# Mutating a nanobody against a DUF732 domain-containing protein

The target is a DUF732 domain-containing protein from Lysobacter enzymogenes.

Target sequence: MNARLRTSIPAFSVVALLASASTLAADSYTLTASHFDFTAQDAVARVSQELVEACERRGDAAGQVTVNQIARDPYVYFAEATIVCHRN

Starting nanobody, numbered sequentially along the chain: QVQLVESGGGSVQAGGSLRLSCAASGSLSGFSYLAWFRQAPGKGREGVAVIHGSGGYADAVKGRFTISQDNAKNTLYLQMNSLKPEDTAMYYCAALGLYYGGSRPRLSDEDKYWGQGTQVTVSS

This is the structural model for those sequences.
């Protein structure tokens, strides 16, 4: 694993799939992602869709999506969200 | 900093296609986002497409326009299909400043870089 503190790699921020590996209690875990769009509604919808799809690609059930942050400059909205994935 | 130069504009009949390019003087990797904006005469500037990994699009262009980037060539593209007269505008590429720290992008007007624009004219 390379030390990420030495390089800024914004591409890691678009789909930041972080698995919380609580392995012994690991019937669920979380993933986090972000997306940019021209309305808050579109940014939230797209990041939520990507998170649901990420659970499903792992063979797991998509649980609750929580929107952590919405930020805006004059033109573009950023949305970050977290999903709970349920192993089975 | 980075200099952005658009090309590929021109005149086309409705239903036609154009591919816009935005050549950068430096690396495009690392920007919080890269985007295309447009401005028609007498109207405000509006967003068209934005990319940071996945792409986002204004409703008016969804399904017709595709944003992409080639980091090896430091070039941002906009493929425009099924063009309509209402797509007539000056098109600008933009890059918003680099990330620093964490996963949250830094969103500030002072960190935006803009090209000079390329004209697209769509006749009916």
């Amino acid at each position: 694993m390379n030390a990420r503190l030495r390089t800024s790699i914004p591409a890691f921020s678009v789909v930041a799939l972080l698995a919380s590996a609580s392995t012994l209690a690991a019937d669920s875990y979380t993933l986090t992602a972000s997306h940019f769009d021209f309305t808050a509604q579109d940014a939230v919808a797209r990041v939520s869709q990507e998170l649901v799809e990420a659970c499903e690609r792992r063979g797991d059930a998509a649980g609750q999506v929580t929107v952590n942050q919405i930020a805006r400059d004059p033109y573009v909205y950023f949305a970050e969200a977290t999903i709970v994935c349920h192993r089975n | 900093q980075v200099q952005l130069v658009e090309s590929g504009g021109g005149s086309v009949q409705a239903g036609g296609s154009l591919r816009l390019s935005c050549a950068a003087s430096g690396s495009l990797s690392g920007f919080s986002y890269l985007a295309w904006f447009r401005q028609a005469p007498g109207k405000g500037r509006e967003g068209v497409a934005v990319i940071h990994g996945s792409g986002g699009y204004a409703d008016a262009v969804k399904g017709r326009f595709t944003i992409s980037q080639d980091n090896a060539k430091n070039t941002l593209y906009l493929q425009m299909n099924s063009l309509k007269p209402e797509d007539t505008a000056m098109y600008y590429c933009a890059a918003l400043g680099l990330y620093y720290g964490g996963s949250r992008p830094r969103l500030s007007d002072e960190d935006k870089y803009w090209g000079q624009g390329t004209q697209v004219t769509v006749s009916s």

All structures and mutation effects here are inferred from computer predictions, not measured.

## 1. Binder positions 30, 52 and 107

Would you expect mutating glycine 30 to serine, histidine 52 to glycine and leucine 107 to phenylalanine to help this binder engage the target?

Prediction: No, it should greatly hinder engagement. In the starting design, Gly30 in CDR1 has no stable contact, His52 in CDR2 rests on target Phe36, and Leu107 in CDR3 lies against target Ala71 and Arg72. The variant cannot be placed reliably, and no single mutation can be blamed. The starting design remains the incumbent.

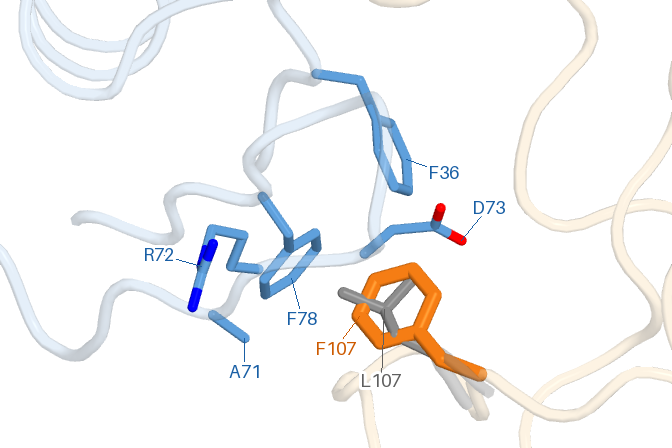
Leucine 107 to phenylalanine, with the old side chain gray, the new one orange, and target Phe36, Ala71, Arg72, Asp73 and Phe78 blue. Only one of the repeated predictions is pictured each time, with dashes for its possible hydrogen bonds; the discussion ignores those that don't recur across predictions.

## 2. Binder positions 55, 58 and 107

In your opinion, does mutating glycine 55 to proline, alanine 58 to glycine and leucine 107 to phenylalanine push affinity up or down?

Prediction: Up. Phe107 keeps leucine's contacts and adds target Phe36 and Asp73, plausibly because its ring covers more surface. In CDR2, Pro55 loses a backbone hydrogen bond to target Arg46, while position 58 still only grazes target Phe38. The credit cannot be divided, and all three mutations carry forward.

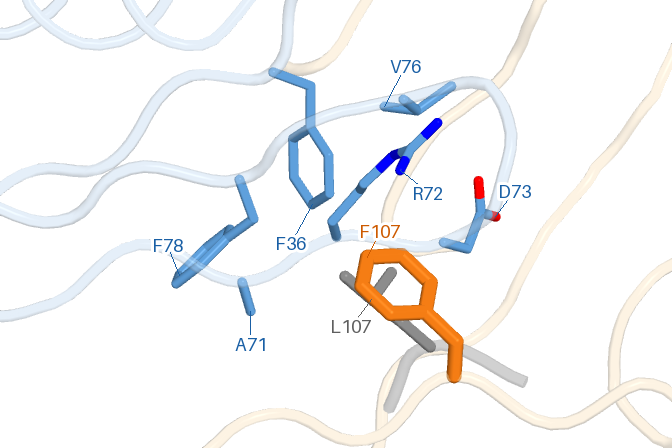
Leucine 107 to phenylalanine among target Phe36, Ala71, Arg72 and Asp73.

## 3. Binder position 103

Is the serine 103 to glycine variant a weaker or stronger partner for the target?

Prediction: Apparently neither. This CDR3 serine only brushes target Gln69, and glycine only brushes target Glu80, so the hydroxyl seems to contribute little. The incumbent stays.

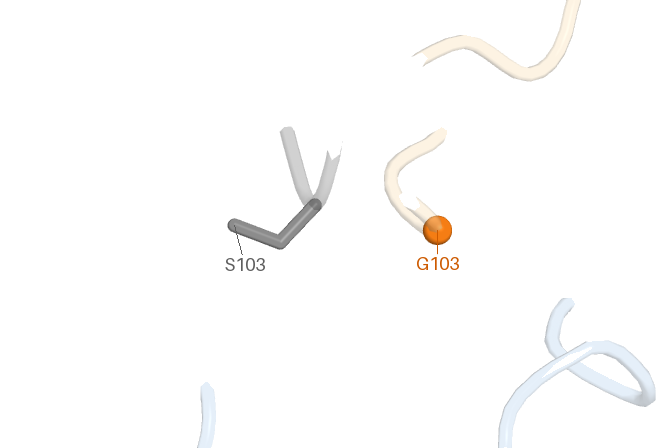
Serine 103 to glycine, with the old binder laid onto the new pose and no target residue near enough to draw.

## 4. Binder position 56

Does mutating glycine 56 to asparagine hurt binding?

Prediction: Yes, severely. Gly56 in CDR2 skims the target from His35 to Phe38, and with asparagine no dependable pose emerges. There may be no room for a side chain, or the loop may need glycine's backbone freedom. Gly56 stays.

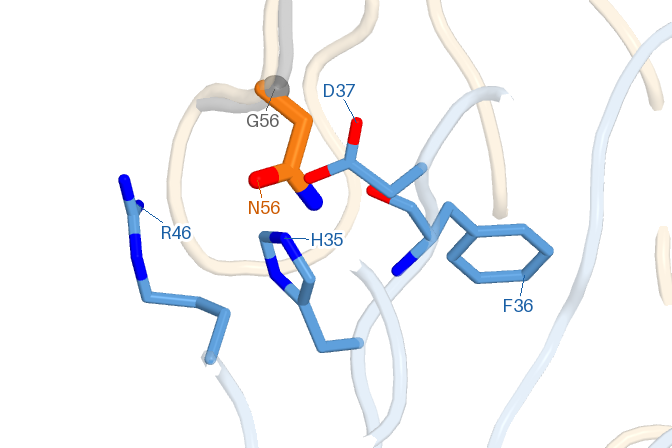
Glycine 56 to asparagine, laid onto the earlier pose beside target His35, Phe36, Asp37 and Arg46.

## 5. Binder position 101

Is the glycine 101 to aspartate variant better, worse or the same as the incumbent for binding the target?

Prediction: Better. Gly101 in CDR3 has no lasting contact, whereas aspartate forms a salt bridge with target Arg4, a likely source of the gain. Binder Tyr100 also gains a hydrogen bond to target Glu80, though binder Tyr33 loses one to target Asp73. Asp101 carries forward.

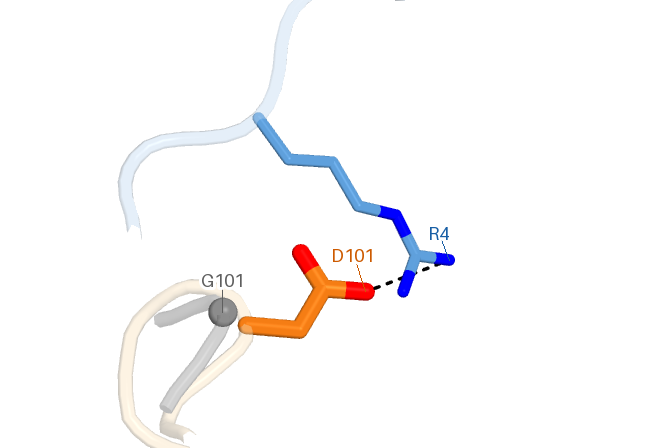
Glycine 101 to aspartate beside target Arg4, with the old binder laid onto the new pose.

## 6. Binder positions 99 and 107

Would you expect mutating tyrosine 99 to glutamate and phenylalanine 107 to leucine to help engagement?

Prediction: No, it should hinder engagement badly. Tyr99 in CDR3 hydrogen-bonds to target Arg4, but glutamate finds no stable partner despite its complementary charge. Phe107 spans target Phe36, Ala71, Arg72, Asp73, Val76 and Phe78, of which leucine retains only Asp73. The pose shifts, and either mutation could be responsible. Neither is kept.

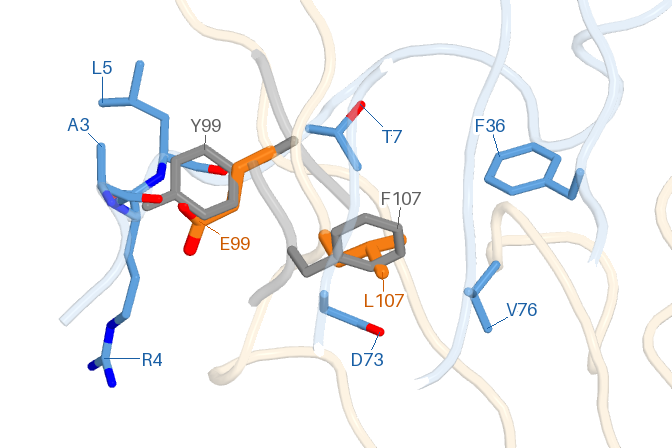
Phenylalanine 107 to leucine and tyrosine 99 to glutamate, with target Arg4, Phe36, Asp73 and Val76.

## 7. Binder positions 32, 58 and 101

Do you think mutating serine 32 to proline, glycine 58 to serine and aspartate 101 to asparagine moves affinity up or down?

Prediction: Sharply down. In the incumbent, Ser32 in CDR1 grazes target Ile9 and Phe36, Gly58 grazes target Phe38, and Asp101 pairs with target Arg4. The variant has no trustworthy pose. Asparagine removes the pairing charge and proline may distort CDR1, but these effects cannot be separated. The incumbent stays.

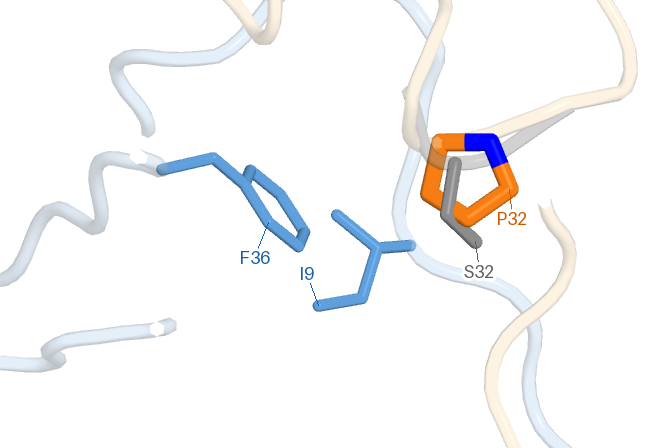
Serine 32 to proline, laid onto the earlier pose near target Ile9 and Phe36.

## 8. Binder positions 55, 100 and 107

Does mutating proline 55 to glutamate, tyrosine 100 to threonine and phenylalanine 107 to aspartate make a weaker or stronger partner?

Prediction: Neither, it appears. Glu55 restores the backbone hydrogen bond to target Arg46. Thr100 gives up tyrosine's contacts with target Ile9 and Glu80, and Asp107 trades broad packing for a light touch on target Arg72 and Asp73. The pose shifts, and binder Tyr33 regains its bond to target Asp73. The contacts do not readily explain why so much lost packing is tolerated. The incumbent stays.

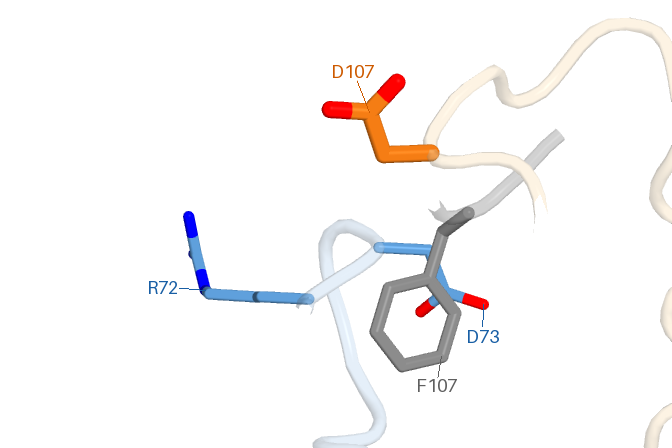
Phenylalanine 107 to aspartate near target Arg72 and Asp73, with the old binder laid onto the new pose.

## 9. Binder position 50

Does mutating valine 50 to lysine hurt binding?

Prediction: Yes, it hurts. Val50 in CDR2 sits against target Phe36 and Phe38. Lysine gains a hydrogen bond to target His35 and a salt bridge with target Asp37, but leaves Phe36 and brings positive charge near target Arg46. The pose shifts, breaking binder Ser54's bond to target Glu50. This aromatic patch seems to prefer a compact nonpolar partner, and Val50 stays.

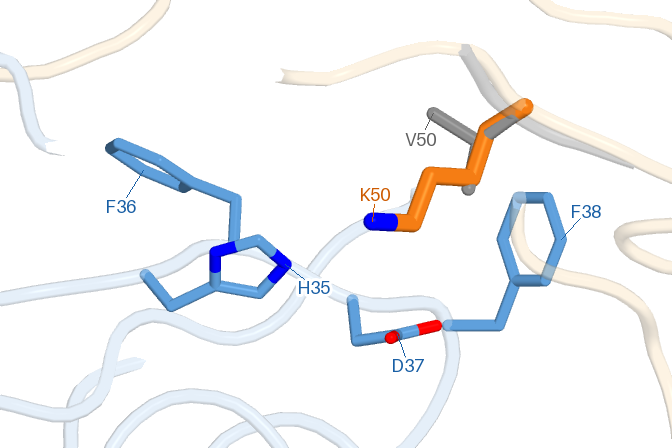
Valine 50 to lysine by target His35, Phe36, Asp37 and Phe38, with the old binder laid onto the new pose.

## 10. Binder positions 54 and 104

Is the variant with serine 54 to asparagine and arginine 104 to glutamine better, worse or the same as the incumbent?

Prediction: About the same. Ser54 in CDR2 hydrogen-bonds to target His35 and Glu50. Asparagine keeps the Glu50 bond and leans on target Arg46 and Glu50, perhaps an even exchange. In CDR3, either residue at 104 merely grazes target Gln69. Neither mutation is kept.

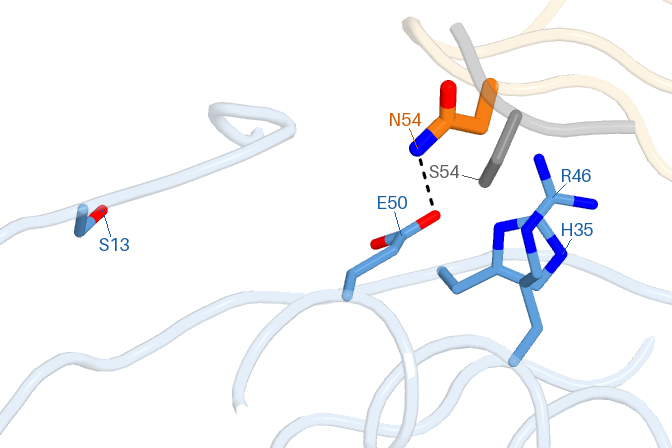
Serine 54 to asparagine near target His35, Arg46 and Glu50.

## 11. Binder positions 96 and 105

Would you expect mutating leucine 96 to glutamine and proline 105 to valine, both in CDR3, to help engagement?

Prediction: Yes, it should help. Val105 preserves proline's packing against target Gln69, Ala71 and Phe78 and adds a backbone hydrogen bond to Gln69, possibly because valine has the amide hydrogen that proline lacks. Gln96 brushes target Asp73, where leucine had no stable contact. Neither mutation is tested alone, and both carry forward.

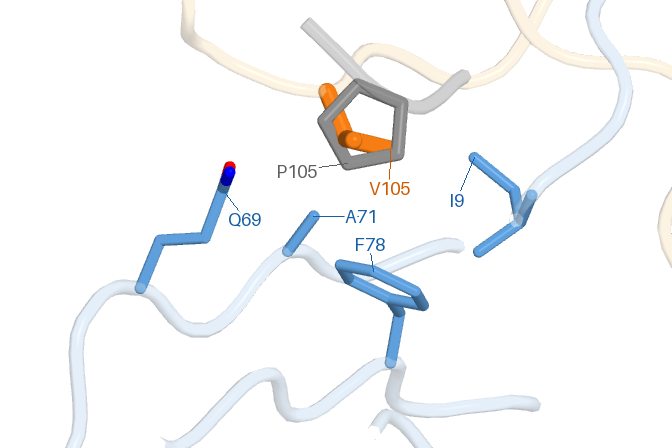
Proline 105 to valine among target Ile9, Gln69, Ala71 and Phe78.

## 12. Binder position 104

What is your view: does mutating arginine 104 to leucine push affinity up or down?

Prediction: Neither direction, it seems. Arginine skims target Asn68, Gln69 and Ile70, and leucine skims only Gln69. As with glutamine earlier, the charge appears dispensable at this lightly engaged position. The incumbent stays.

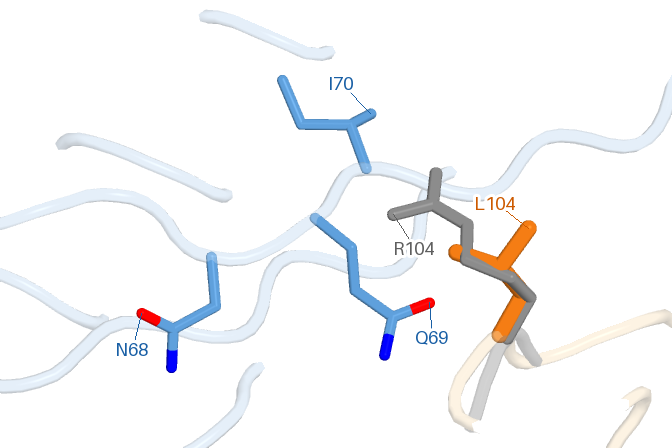
Arginine 104 to leucine beside target Asn68, Gln69 and Ile70.

## 13. Binder positions 52, 98 and 103

Is the variant with histidine 52 to glycine, leucine 98 to methionine and serine 103 to glycine a weaker or stronger partner?

Prediction: Stronger, it appears. His52 lies against target Ile9 and Phe36 and hydrogen-bonds to Ile9's backbone, whereas Gly52 bonds backbone to backbone with target Ala11. In CDR3, the longer, flexible Met98 keeps leucine's contacts with target Thr7, Ile9 and Phe36 and also reaches target Phe78. Position 103 retains a backbone bond to target Gln69. All three carry forward with shared credit. Gly52 was also in the first variant, so context evidently matters.

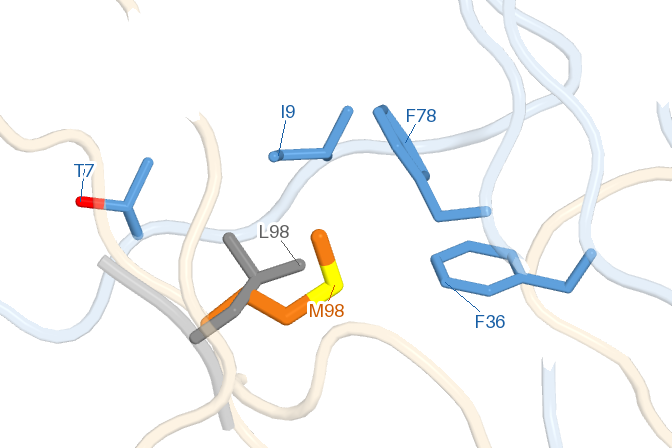
Leucine 98 to methionine among target Thr7, Ile9, Phe36 and Phe78.

## 14. Binder positions 32, 52 and 107

Does mutating serine 32 to valine, glycine 52 to valine and phenylalanine 107 to arginine hurt binding?

Prediction: Yes, greatly. In the incumbent, Ser32 and Gly52 hydrogen-bond to the target backbone at Thr7 and Ala11 respectively, and Phe107 covers target Phe36 and Ala71 through Asp73. The variant yields no reliable pose. Branched valines might crowd those bonds, and arginine might repel target Arg72, but the cause is unresolved. The incumbent stays.

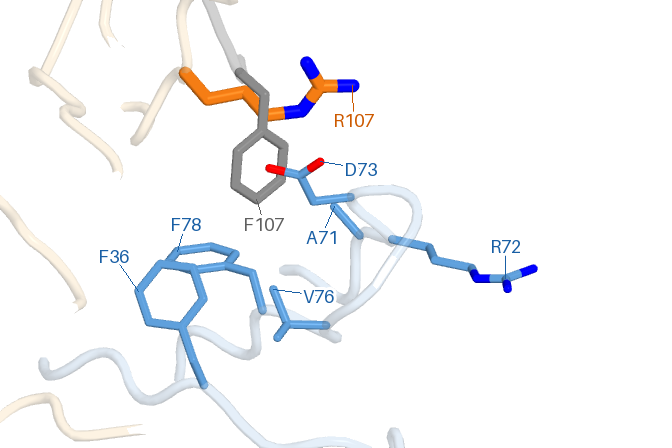
Phenylalanine 107 to arginine with target Phe36, Ala71, Arg72 and Asp73.

## 15. Binder positions 31, 58 and 111

Is the variant with phenylalanine 31 to leucine, glycine 58 to alanine and aspartate 111 to lysine better, worse or the same as the incumbent?

Prediction: Much the same. Position 31 in CDR1 moves its faint contacts from target Arg6 and Ser8 to Ala11 and Phe12. Position 58 still grazes target Phe38, and position 111 in CDR3 loses a light touch on target Arg6. All three appear peripheral, and none is kept.

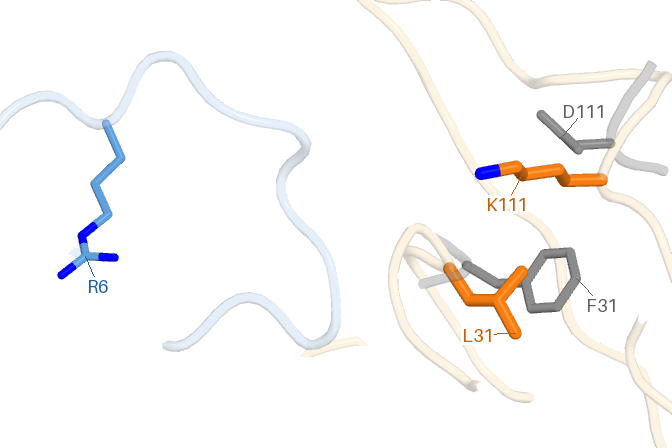
Phenylalanine 31 to leucine and aspartate 111 to lysine, with target Arg6.

## 16. Binder position 111

Would you expect mutating aspartate 111 to asparagine to help engagement?

Prediction: No, engagement seems unaffected. Aspartate only just reaches target Arg6, and asparagine makes no stable contact. Together with the lysine variant, this suggests that charge here matters little in this pose. Asp111 stays.

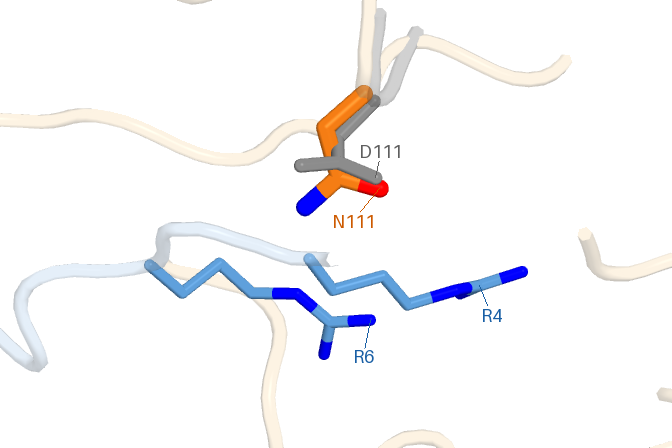
Aspartate 111 to asparagine near target Arg4 and Arg6.

## 17. Binder position 100

Would you say mutating tyrosine 100 to leucine sends affinity up or down?

Prediction: Neither way, it seems. Tyrosine rests on target Thr7 and Ile9, while leucine has no lasting contact. As in the threonine variant, the ring appears expendable, so its packing probably adds little. The incumbent stays.

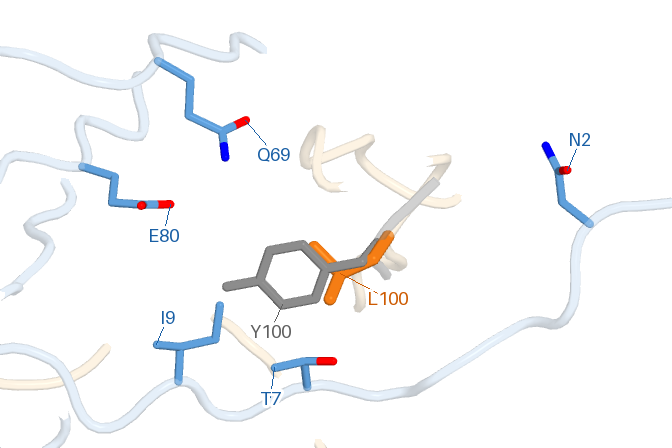
Tyrosine 100 to leucine with target Thr7, Ile9, Gln69 and Glu80.

## 18. Binder positions 53 and 105

Does mutating glycine 53 to serine and valine 105 to tryptophan make a weaker or stronger partner?

Prediction: Stronger, it appears. Trp105 keeps valine's backbone bond to target Gln69 and its packing on target Phe78. It gives up packing on Gln69 and Ala71, but reaches target Thr7 and Ile9 and hydrogen-bonds to target Glu80. A large ring with a hydrogen-bond donor plausibly suits this mixed surface. Position 53 in CDR2 merely moves a faint contact from target Ala11 and Phe12 to Ser34, though its contribution cannot be excluded. Both mutations carry forward.

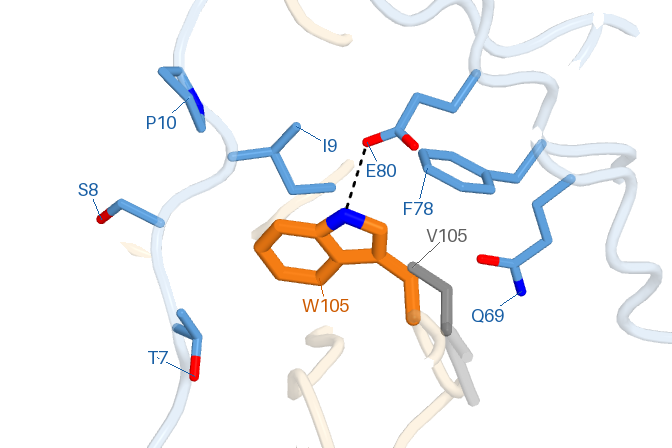
Valine 105 to tryptophan among target Thr7, Ile9, Gln69, Phe78 and Glu80.

## What this target wants from a binder

Variant 18 is the best overall, with a confidently modelled interface and far better predicted binding than the starting design.

Its sequence: QVQLVESGGGSVQAGGSLRLSCAASGSLSGFSYLAWFRQAPGKGREGVAVIGSSPGYGDAVKGRFTISQDNAKNTLYLQMNSLKPEDTAMYYCAAQGMYYDGGRWRFSDEDKYWGQGTQVTVSS

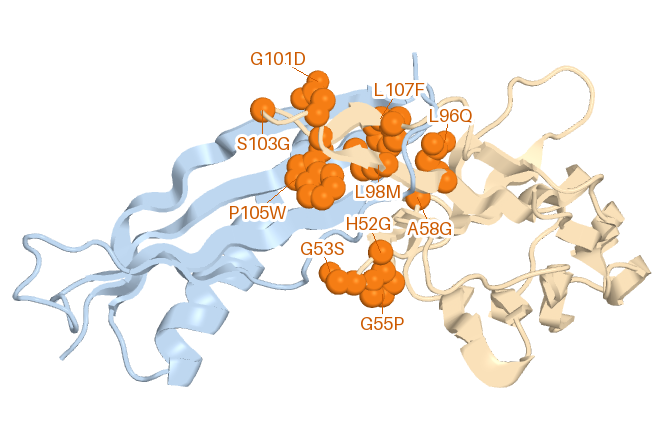
The final complex, with the target pale blue, the binder pale orange and side chains that differ from the start as orange spheres.

The predictions favor nonpolar and aromatic cover over target Phe36, Phe38, Tyr75, Val76 and Phe78. Binder Tyr33, framework Phe37, Val50, Met98, Trp105 and Phe107 supply much of it. Val50 has the most direct support, since the other residues are either untested or changed only in combination, and one variant tolerates aspartate at 107.

Around this core, the models favor polar partners: binder Ser54 for target His35 and Glu50, Trp105 for target Glu80, and Lys112 for target Asp73. Binder positions 98 and 105 also make backbone bonds to target Thr7 and Gln69. Aspartate at 101 helps on its own, although its salt bridge with target Arg4 is not among the final design's main contacts. Binder positions 100, 103, 104 and 111 tolerate the substitutions tried, though Asp111 ends up paired with target Arg6.

The predictions argue against replacing Gly56 with asparagine and against lysine at 50, even though it gains a salt bridge. More tentatively, they disfavor the combinations containing proline or valine at 32, valine at 52, glutamate at 99, or arginine or a return to leucine at 107.